# Supplementary Note: Changes to a Minibinder Against an mRNA Interferase

The target is an mRNA interferase from Bacillota.

Target sequence: MTDKEVNIMSEIRRGDIWMVDFGVPEDENDHKLHGIRPVVIVSNDSANRHSTVFHAVPLTSKIHKKTYLPTHIFISSFKAVGLRTNSIAQCEQLCDVKDTDLIEKIGKVSKNQLRQITKGMQIQLGMSTKHNNPIA

Starting design of the binder: MTEKEKEFFKDLEAIIKKAKMVFSNAVDDIKEFREENPDRKKLAEAARQILKFHSEIILKLLENLIKRFEEN

In silico complex, binder last:
Amino acid sequence: MTDKEVNIMSEIRRGDIWMVDFGVPEDENDHKLHGIRPVVIVSNDSANRHSTVFHAVPLTSKIHKKTYLPTHIFISSFKAVGLRTNSIAQCEQLCDVKDTDLIEKIGKVSKNQLRQITKGMQIQLGMSTKHNNPIA
Amino acid sequence: MTEKEKEFFKDLEAIIKKAKMVFSNAVDDIKEFREENPDRKKLAEAARQILKFHSEIILKLLENLIKRFEEN
């Protein structure tokens, strides 16, 4: 076992893309996350260093009728290191992920992509949208 | 206008508003790529790929809206 393999498992940072095991669906109409999916880590790095639970936004390559929502952020794979296909970040599906469900870090989004995802999360959480105000 | 027509135009305006945000984001992504990769040929390819993806999604949303309107 190499130091490289051990160090990969020791770094979980905001903006990283991880493959996550969400398990099997509970029924066929379950719209919740299931299976192995890429996610973007969105919890802050101070929390990430001190927790076994992280917060993430899932990525999908499928277009749904809800893709026009302001909480769906388009992530071009050309700008996201390690992402094989163009994806959509579904900020309304913001979720918690345990360290034991993280399978593999595959890359990271760009700083601008992370900023866009942050805006999508703020919208989902009902934060202020006044033009000249910071989001509360 | 009928209620169905009012809803169609409301949804159309929402998609156009989304498209404005989407393409503004795409321009920012292209500018970010340029700062990281000053090669003109690579920048042109990045712009092509990013804009193609964003355009295809918006077109699909518009097509789906039109189909729903036709069906109802």

All structures and outcomes below were computed by a structure prediction model, not measured, and real binding may differ.

## Around Tyr68, Phe74 and Phe78 of the target

The first design carried Lys18Trp, a change in the binder's helix 1. Predicted affinity was essentially unchanged, so the starting design remained the best so far. Lys18 had packed on the target's Tyr68, Leu69 and Phe74 and hydrogen-bonded to the backbone of Leu69 and His72. Trp18 kept the packing and added Thr67, but held only the Leu69 backbone bond. The wider aromatic surface probably offset the lost hydrogen bond.

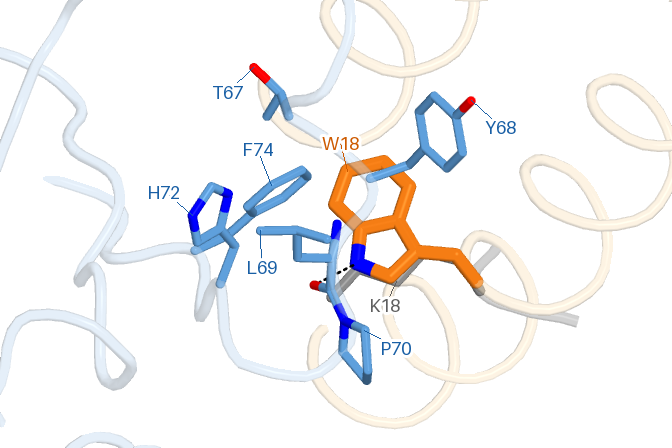
Lys18Trp, with the old side chain in gray, the new one in orange and the target's Thr67, Tyr68, Leu69, Pro70, His72 and Phe74 in blue. Throughout, dashed lines are the polar contacts of just the one model drawn; a bond that most other predictions lack is treated as absent in the text.

Next came Ala46Met, in the binder's helix 2. It was inferior by the score and was not carried forward. Ala46 had rested against the target's Phe78, whereas the model could not place Met46 reliably. A likely reason is size: the longer side chain may not fit where alanine did.

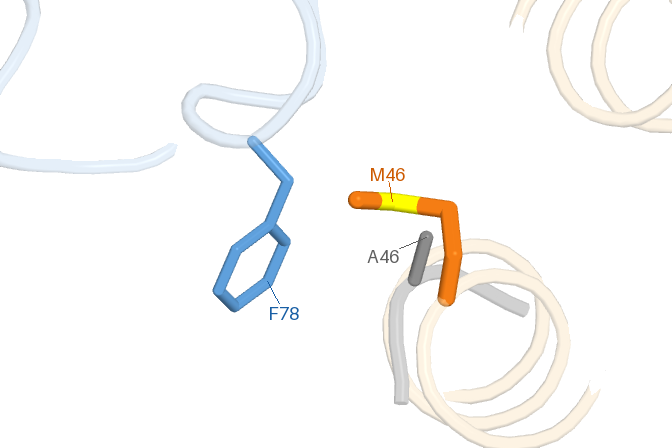
Ala46Met beside the target's Phe78.

Phe33Trp altered another helix 1 residue facing the target. The score barely moved, and the starting design stayed in place. Both the old phenylalanine and the new tryptophan packed on the target's Phe78 and Lys79, which suggests that either large aromatic ring can serve here.

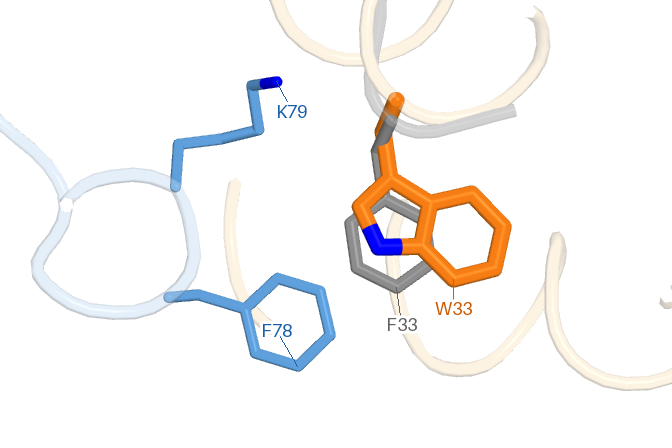
Phe33Trp with the target's Phe78 and Lys79.

Val22Ile, also in helix 1, added a single methylene group. The result was a predicted loss, and the change was dropped. Val22 had packed on the target's Phe74; Ile22 had no dependable modelled position. The contacts do not explain why so small an addition should matter.

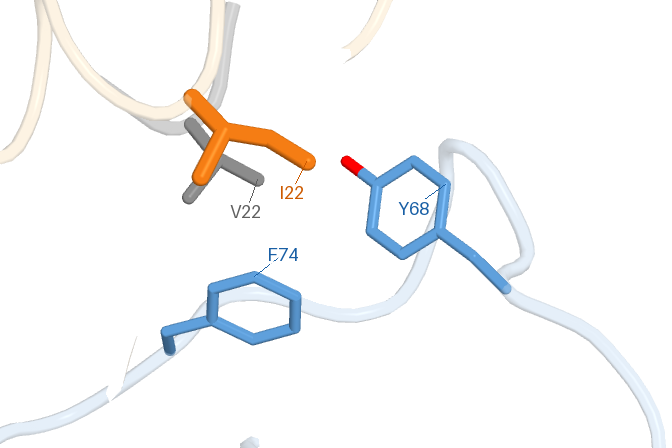
Val22Ile with the target's Tyr68 and Phe74.

## The Ser76 edge and the helix bearing Gln116

Phe53Asp replaced a large aromatic residue in the binder's helix 2 with a small acid. Predicted affinity rose, and this became the best design so far. Phe53 had packed on the target's Phe74, Ile75, Ser76 and Asn86. Asp53 gave up Ile75 but kept the other three and gained a hydrogen bond to Ser76. Elsewhere, the binder's Glu7 formed a salt bridge with the target's Lys65, while Val22 lost its packing on Phe74. A polar side chain probably suits the serine and asparagine at this edge better than a ring does.

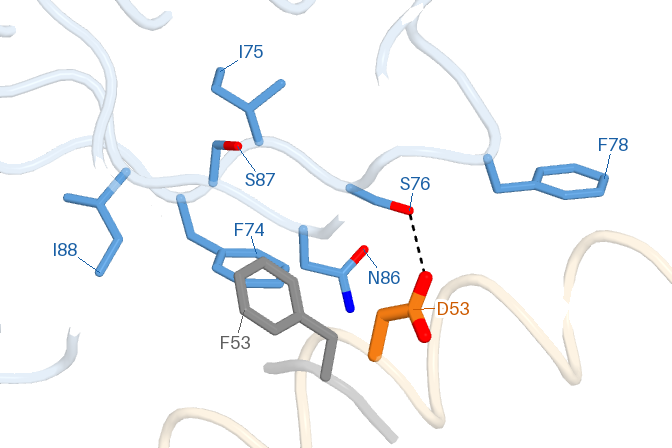
Phe53Asp with the target's Phe74, Ile75, Ser76, Phe78, Asn86, Ser87 and Ile88.

Asn25His was then made in helix 1 of that design. It scored about level, so the Asp53 design was kept. Asn25 had packed on the target's Gln116; His25 did the same and added a hydrogen bond to it. At the same time the binder's Asp29 lost its own hydrogen bond to Gln116, so the two effects may have cancelled.

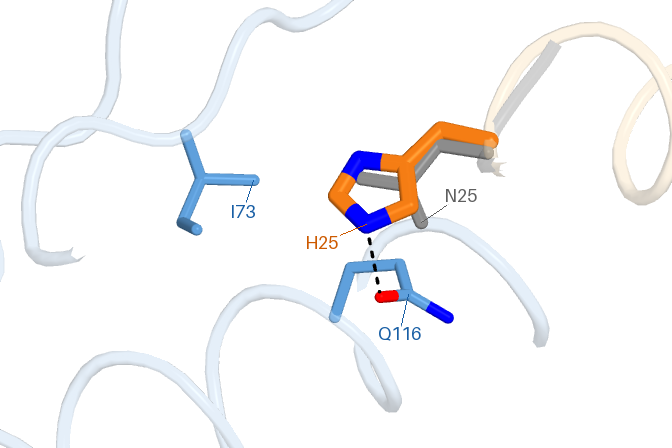
Asn25His with the target's Ile73 and Gln116.

Asp29His changed the neighboring acid, one helical turn further along. The predicted loss was large, and the change was discarded. Asp29 had packed on the target's Lys79 and hydrogen-bonded to Asn112 and Gln116, but His29 could not be placed with confidence. Losing a negative charge close to Lys79 is a plausible cause.

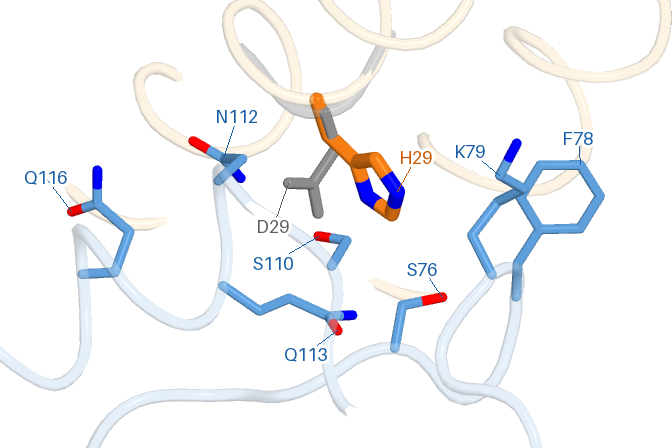
Asp29His with the target's Ser76, Phe78, Lys79, Ser110, Asn112, Gln113 and Gln116.

Asp53Glu kept the acid at position 53 and lengthened it. The design was inferior by the score, leaving Asp53 in the best design so far. Glu53 still hydrogen-bonded to the target's Ser76 and packed on Phe74 and Asn86, but no longer packed on Ser76. The shorter acid seems to fit this spot more closely.

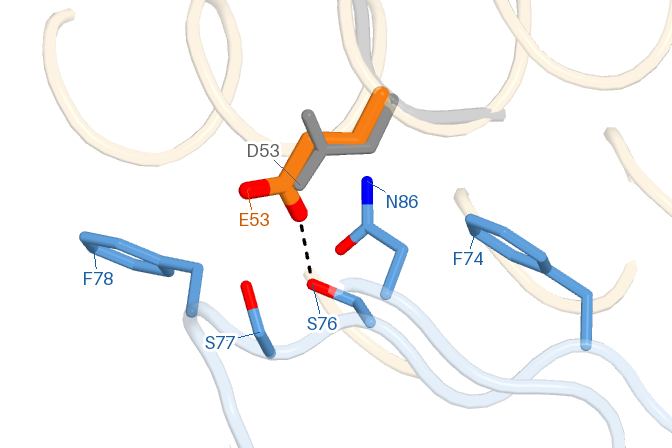
Asp53Glu with the target's Phe74, Ser76, Ser77, Phe78 and Asn86.

Asp29Ser and Asp53Met were made together. Predicted affinity fell sharply, and neither was carried forward. The originals had reached the target's Lys79, Asn112 and Gln116 from position 29, and Phe74, Ser76 and Asn86 from position 53. Neither replacement had a trustworthy placement. Both changes removed an acid, which may have contributed, but the pair cannot show how the loss was shared.

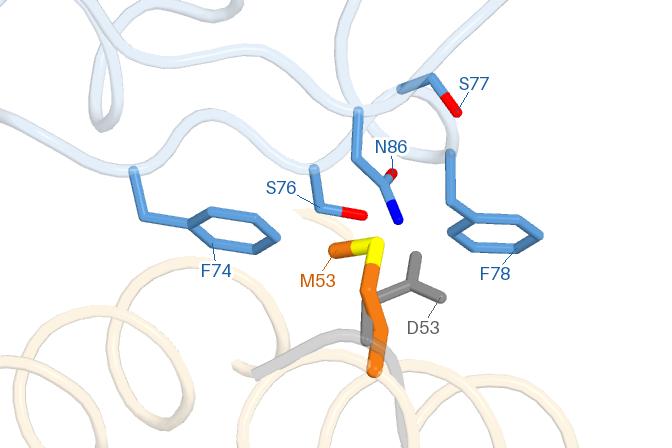
Asp53Met, laid onto the earlier design's pose, with the target's Phe74, Ser76, Ser77, Phe78 and Asn86.

## The Lys79 patch and the far end of helix 2

Glu32Lys, in helix 1, was paired with Ala46Ser, in helix 2. This design was far inferior by the score, and the best design so far stood. Glu32 had made a salt bridge with the target's Lys79, a hydrogen bond to Ser110, and others to the backbone of Lys111 and Asn112; Ala46 had packed on Phe78. Neither new residue was placed convincingly. Putting a positive charge near Lys79 would be expected to hurt, though the share due to Ser46 is unknown.

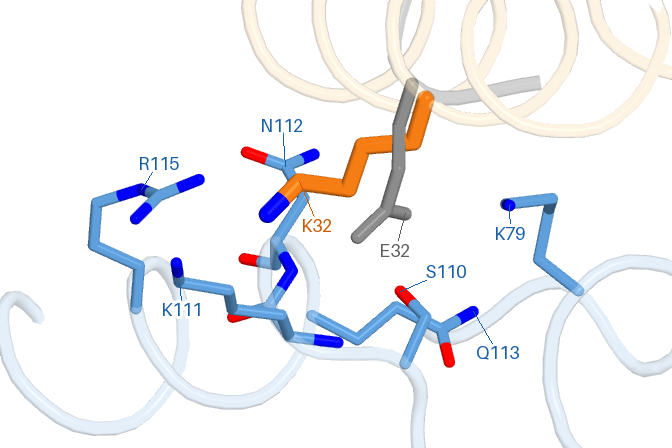
Glu32Lys, laid onto the earlier design's pose, with the target's Lys79, Ser110, Lys111, Asn112, Gln113 and Arg115.

Leu61Ala trimmed a residue near the end of helix 2. It brought a predicted loss and went no further. Leu61 had packed on the target's Thr67, while Ala61 made only a faint contact there. The binder's Glu7 and Arg68 also lost their contacts with the target's Lys65. The smaller side chain probably left too little surface against Thr67.

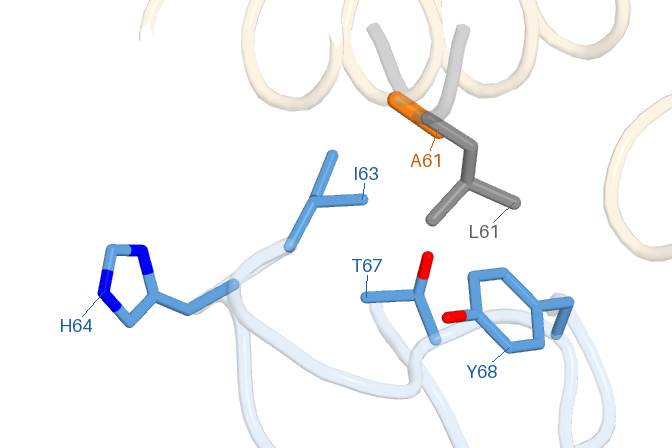
Leu61Ala with the target's Ile63, His64, Thr67 and Tyr68.

Glu36Lys reversed a charge in helix 1. Predicted affinity dropped by a wide margin, so Glu36 was retained. That glutamate had formed a salt bridge with the target's Lys79; Lys36 held no lasting contact with the target. Repulsion between two positive side chains is the likely reason.

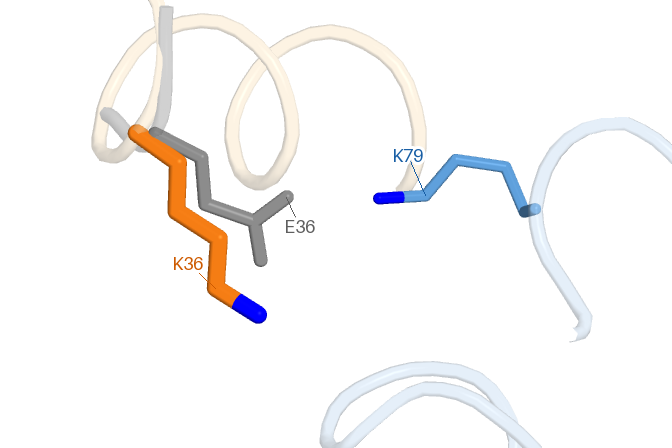
Glu36Lys with the target's Lys79.

Asp29Met and Asp53Arg were tested as a pair. The result was a large predicted loss, and both acids were kept. The model gave no reliable position to either new residue, so the earlier contacts with Lys79, Asn112 and Gln116, and with Phe74, Ser76 and Asn86, could not be counted on. Loss of the negative charge at position 29 may be part of the cause, but the two effects cannot be separated.

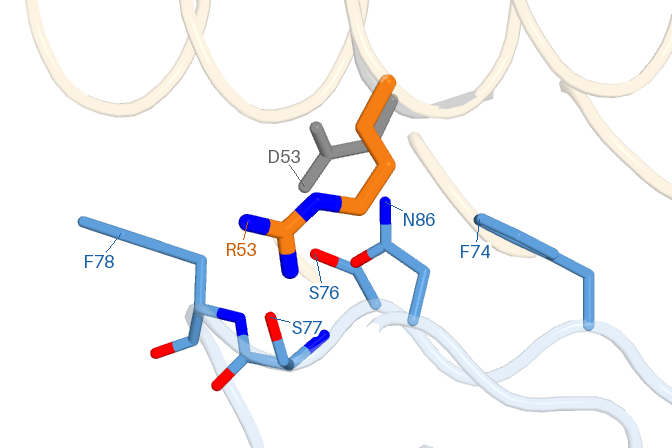
Asp53Arg, laid onto the earlier design's pose, with the target's Phe74, Ser76, Ser77, Phe78 and Asn86.

Asp29Phe put an aromatic ring at position 29 with nothing else altered. It was much inferior by the score and was rejected. Phe29 had no confident placement near the target's Lys79, Asn112 and Gln116. A phenylalanine side chain can neither carry a charge nor form the hydrogen bonds Asp29 had made, which probably explains the loss.

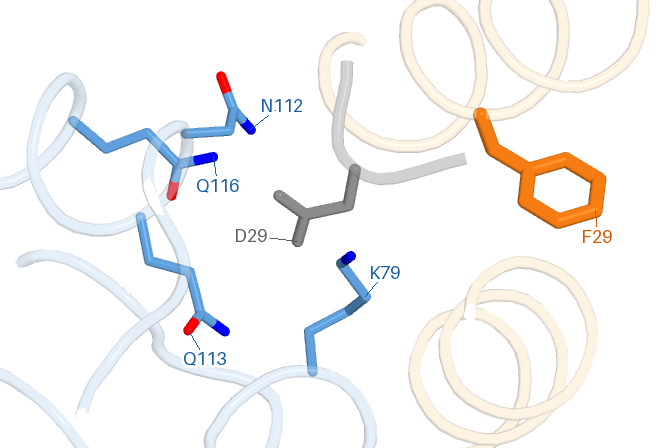
Asp29Phe, laid onto the earlier design's pose, with the target's Lys79, Asn112, Gln113 and Gln116.

## The Tyr68 loop and its neighbors

Lys18Leu and Asp53Tyr were combined across the two helices. Predicted affinity fell steeply, and the best design so far was unchanged. Leu18 still packed on the target's Tyr68 but lost the hydrogen bonds to the backbone of Leu69 and His72. Tyr53 packed on Phe74, Ser76 and Asn86 as before, and exchanged the Ser76 hydrogen bond for one to the backbone of Ser87. The whole binder also shifted in the model, so the loss cannot be assigned to either change.

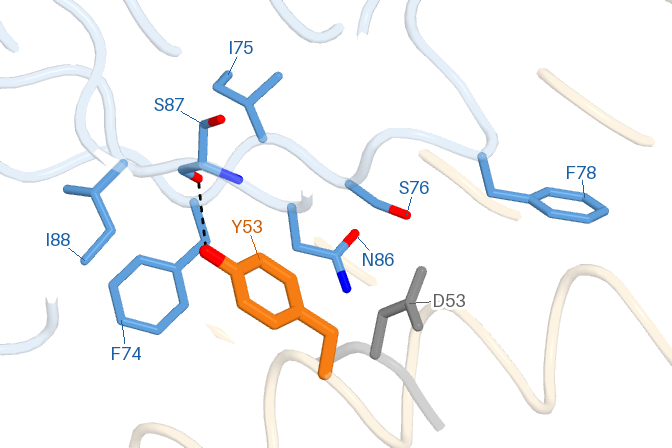
Asp53Tyr with the target's Phe74, Ile75, Ser76, Phe78, Asn86, Ser87 and Ile88.

Lys18Ile tested a greasy, branched side chain at position 18 alone. The design was inferior by the score, and Lys18 stayed. Ile18 packed on the target's Tyr68 but made no hydrogen bond to the backbone of Leu69 or His72, as expected of a side chain with no polar group. The Glu7 salt bridge with Lys65 disappeared too.

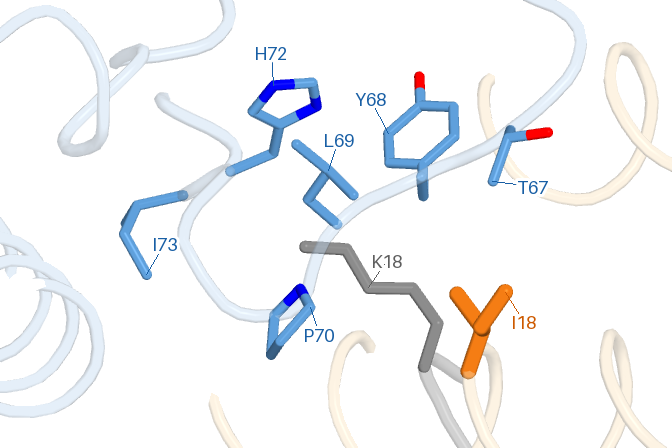
Lys18Ile with the target's Thr67, Tyr68, Leu69, Pro70, His72 and Ile73.

Lys18Tyr was joined by Asp28Glu, both in helix 1. This pair gave a predicted gain and became the best design so far. Tyr18 packed on the target's Tyr68 and Leu69 and kept a hydrogen bond to the backbone of His72. Glu28 touched Asn112, Gln116 and Lys119 only lightly, where Asp28 had grazed Asn112 alone. The gain came even though the Glu7 salt bridge and Leu61's packing on Thr67 were lost. An aromatic ring with a polar group seems well suited to position 18, but the pair does not isolate its effect.

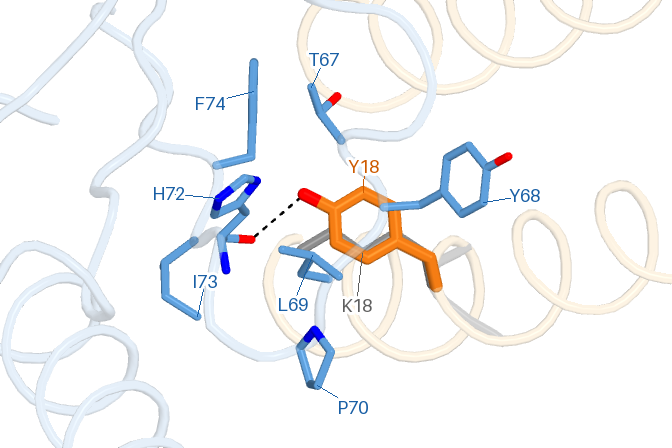
Lys18Tyr with the target's Thr67, Tyr68, Leu69, Pro70, His72, Ile73 and Phe74.

Lys60Met changed a helix 2 residue at the edge of the interface. The score was nearly identical, and the change was not adopted. Lysine and methionine both packed on the target's Ile63, so the charge appears to matter little there.

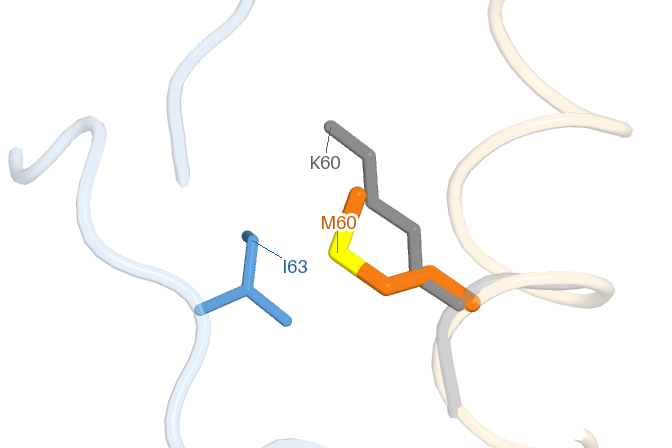
Lys60Met with the target's Ile63.

Tyr18Trp exchanged one aromatic residue for a larger one. Predicted affinity rose again, and the change was carried forward. Trp18 packed on the target's Thr67, Tyr68 and His72 and hydrogen-bonded to the backbone of both Leu69 and His72; Tyr18 had reached only His72 in that way. Glu7's salt bridge with Lys65 and Leu61's packing on Thr67 also returned. The broader ring, still able to hydrogen-bond, probably accounts for part of the gain.

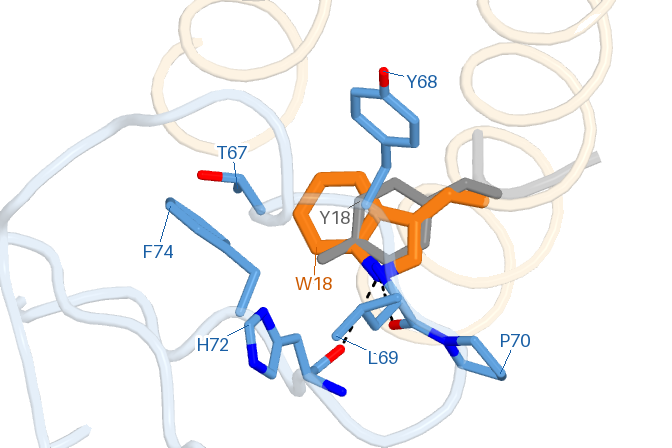
Tyr18Trp with the target's Thr67, Tyr68, Leu69, Pro70, His72 and Phe74.

This last design was the best overall, far superior to the starting design by the score. It combined Lys18Trp, Asp28Glu and Phe53Asp.

Final design of the binder: MTEKEKEFFKDLEAIIKWAKMVFSNAVEDIKEFREENPDRKKLAEAARQILKDHSEIILKLLENLIKRFEEN

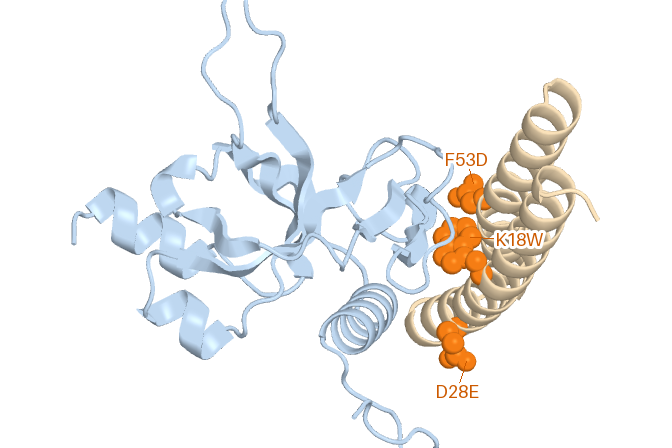
The whole final complex, with the target in pale blue, the binder in pale orange and the side chains that differ from the start as orange spheres.

## What this target wants from a binder

The predictions favor acids facing the target's Lys79. Glu36 should stay negative, and Asp29 tolerated neither histidine nor phenylalanine; serine and methionine also failed there, though only in pairs. Glu32 probably belongs to the same group, but its reversal was tested only alongside Ala46Ser.

At position 18, beside the target's Tyr68, they favor a large aromatic side chain that can also hydrogen-bond to the backbone of Leu69 or His72. Tryptophan beat tyrosine directly, yet only matched lysine in the starting design, so its value may depend on the surroundings. Isoleucine was worse, and leucine failed in a pair.

At position 53, near the target's Ser76 and Asn86, a short acid was preferred to phenylalanine or glutamate. Methionine, arginine and tyrosine appeared only in poor pairs, so their own effects remain uncertain.

Around the target's phenylalanines, size matters: position 46 favored alanine over methionine, position 22 valine over isoleucine, and position 33 accepted phenylalanine or tryptophan. Leucine should be kept at position 61 to cover Thr67. Positions 25 and 60 look permissive, at least for the single replacement tried at each.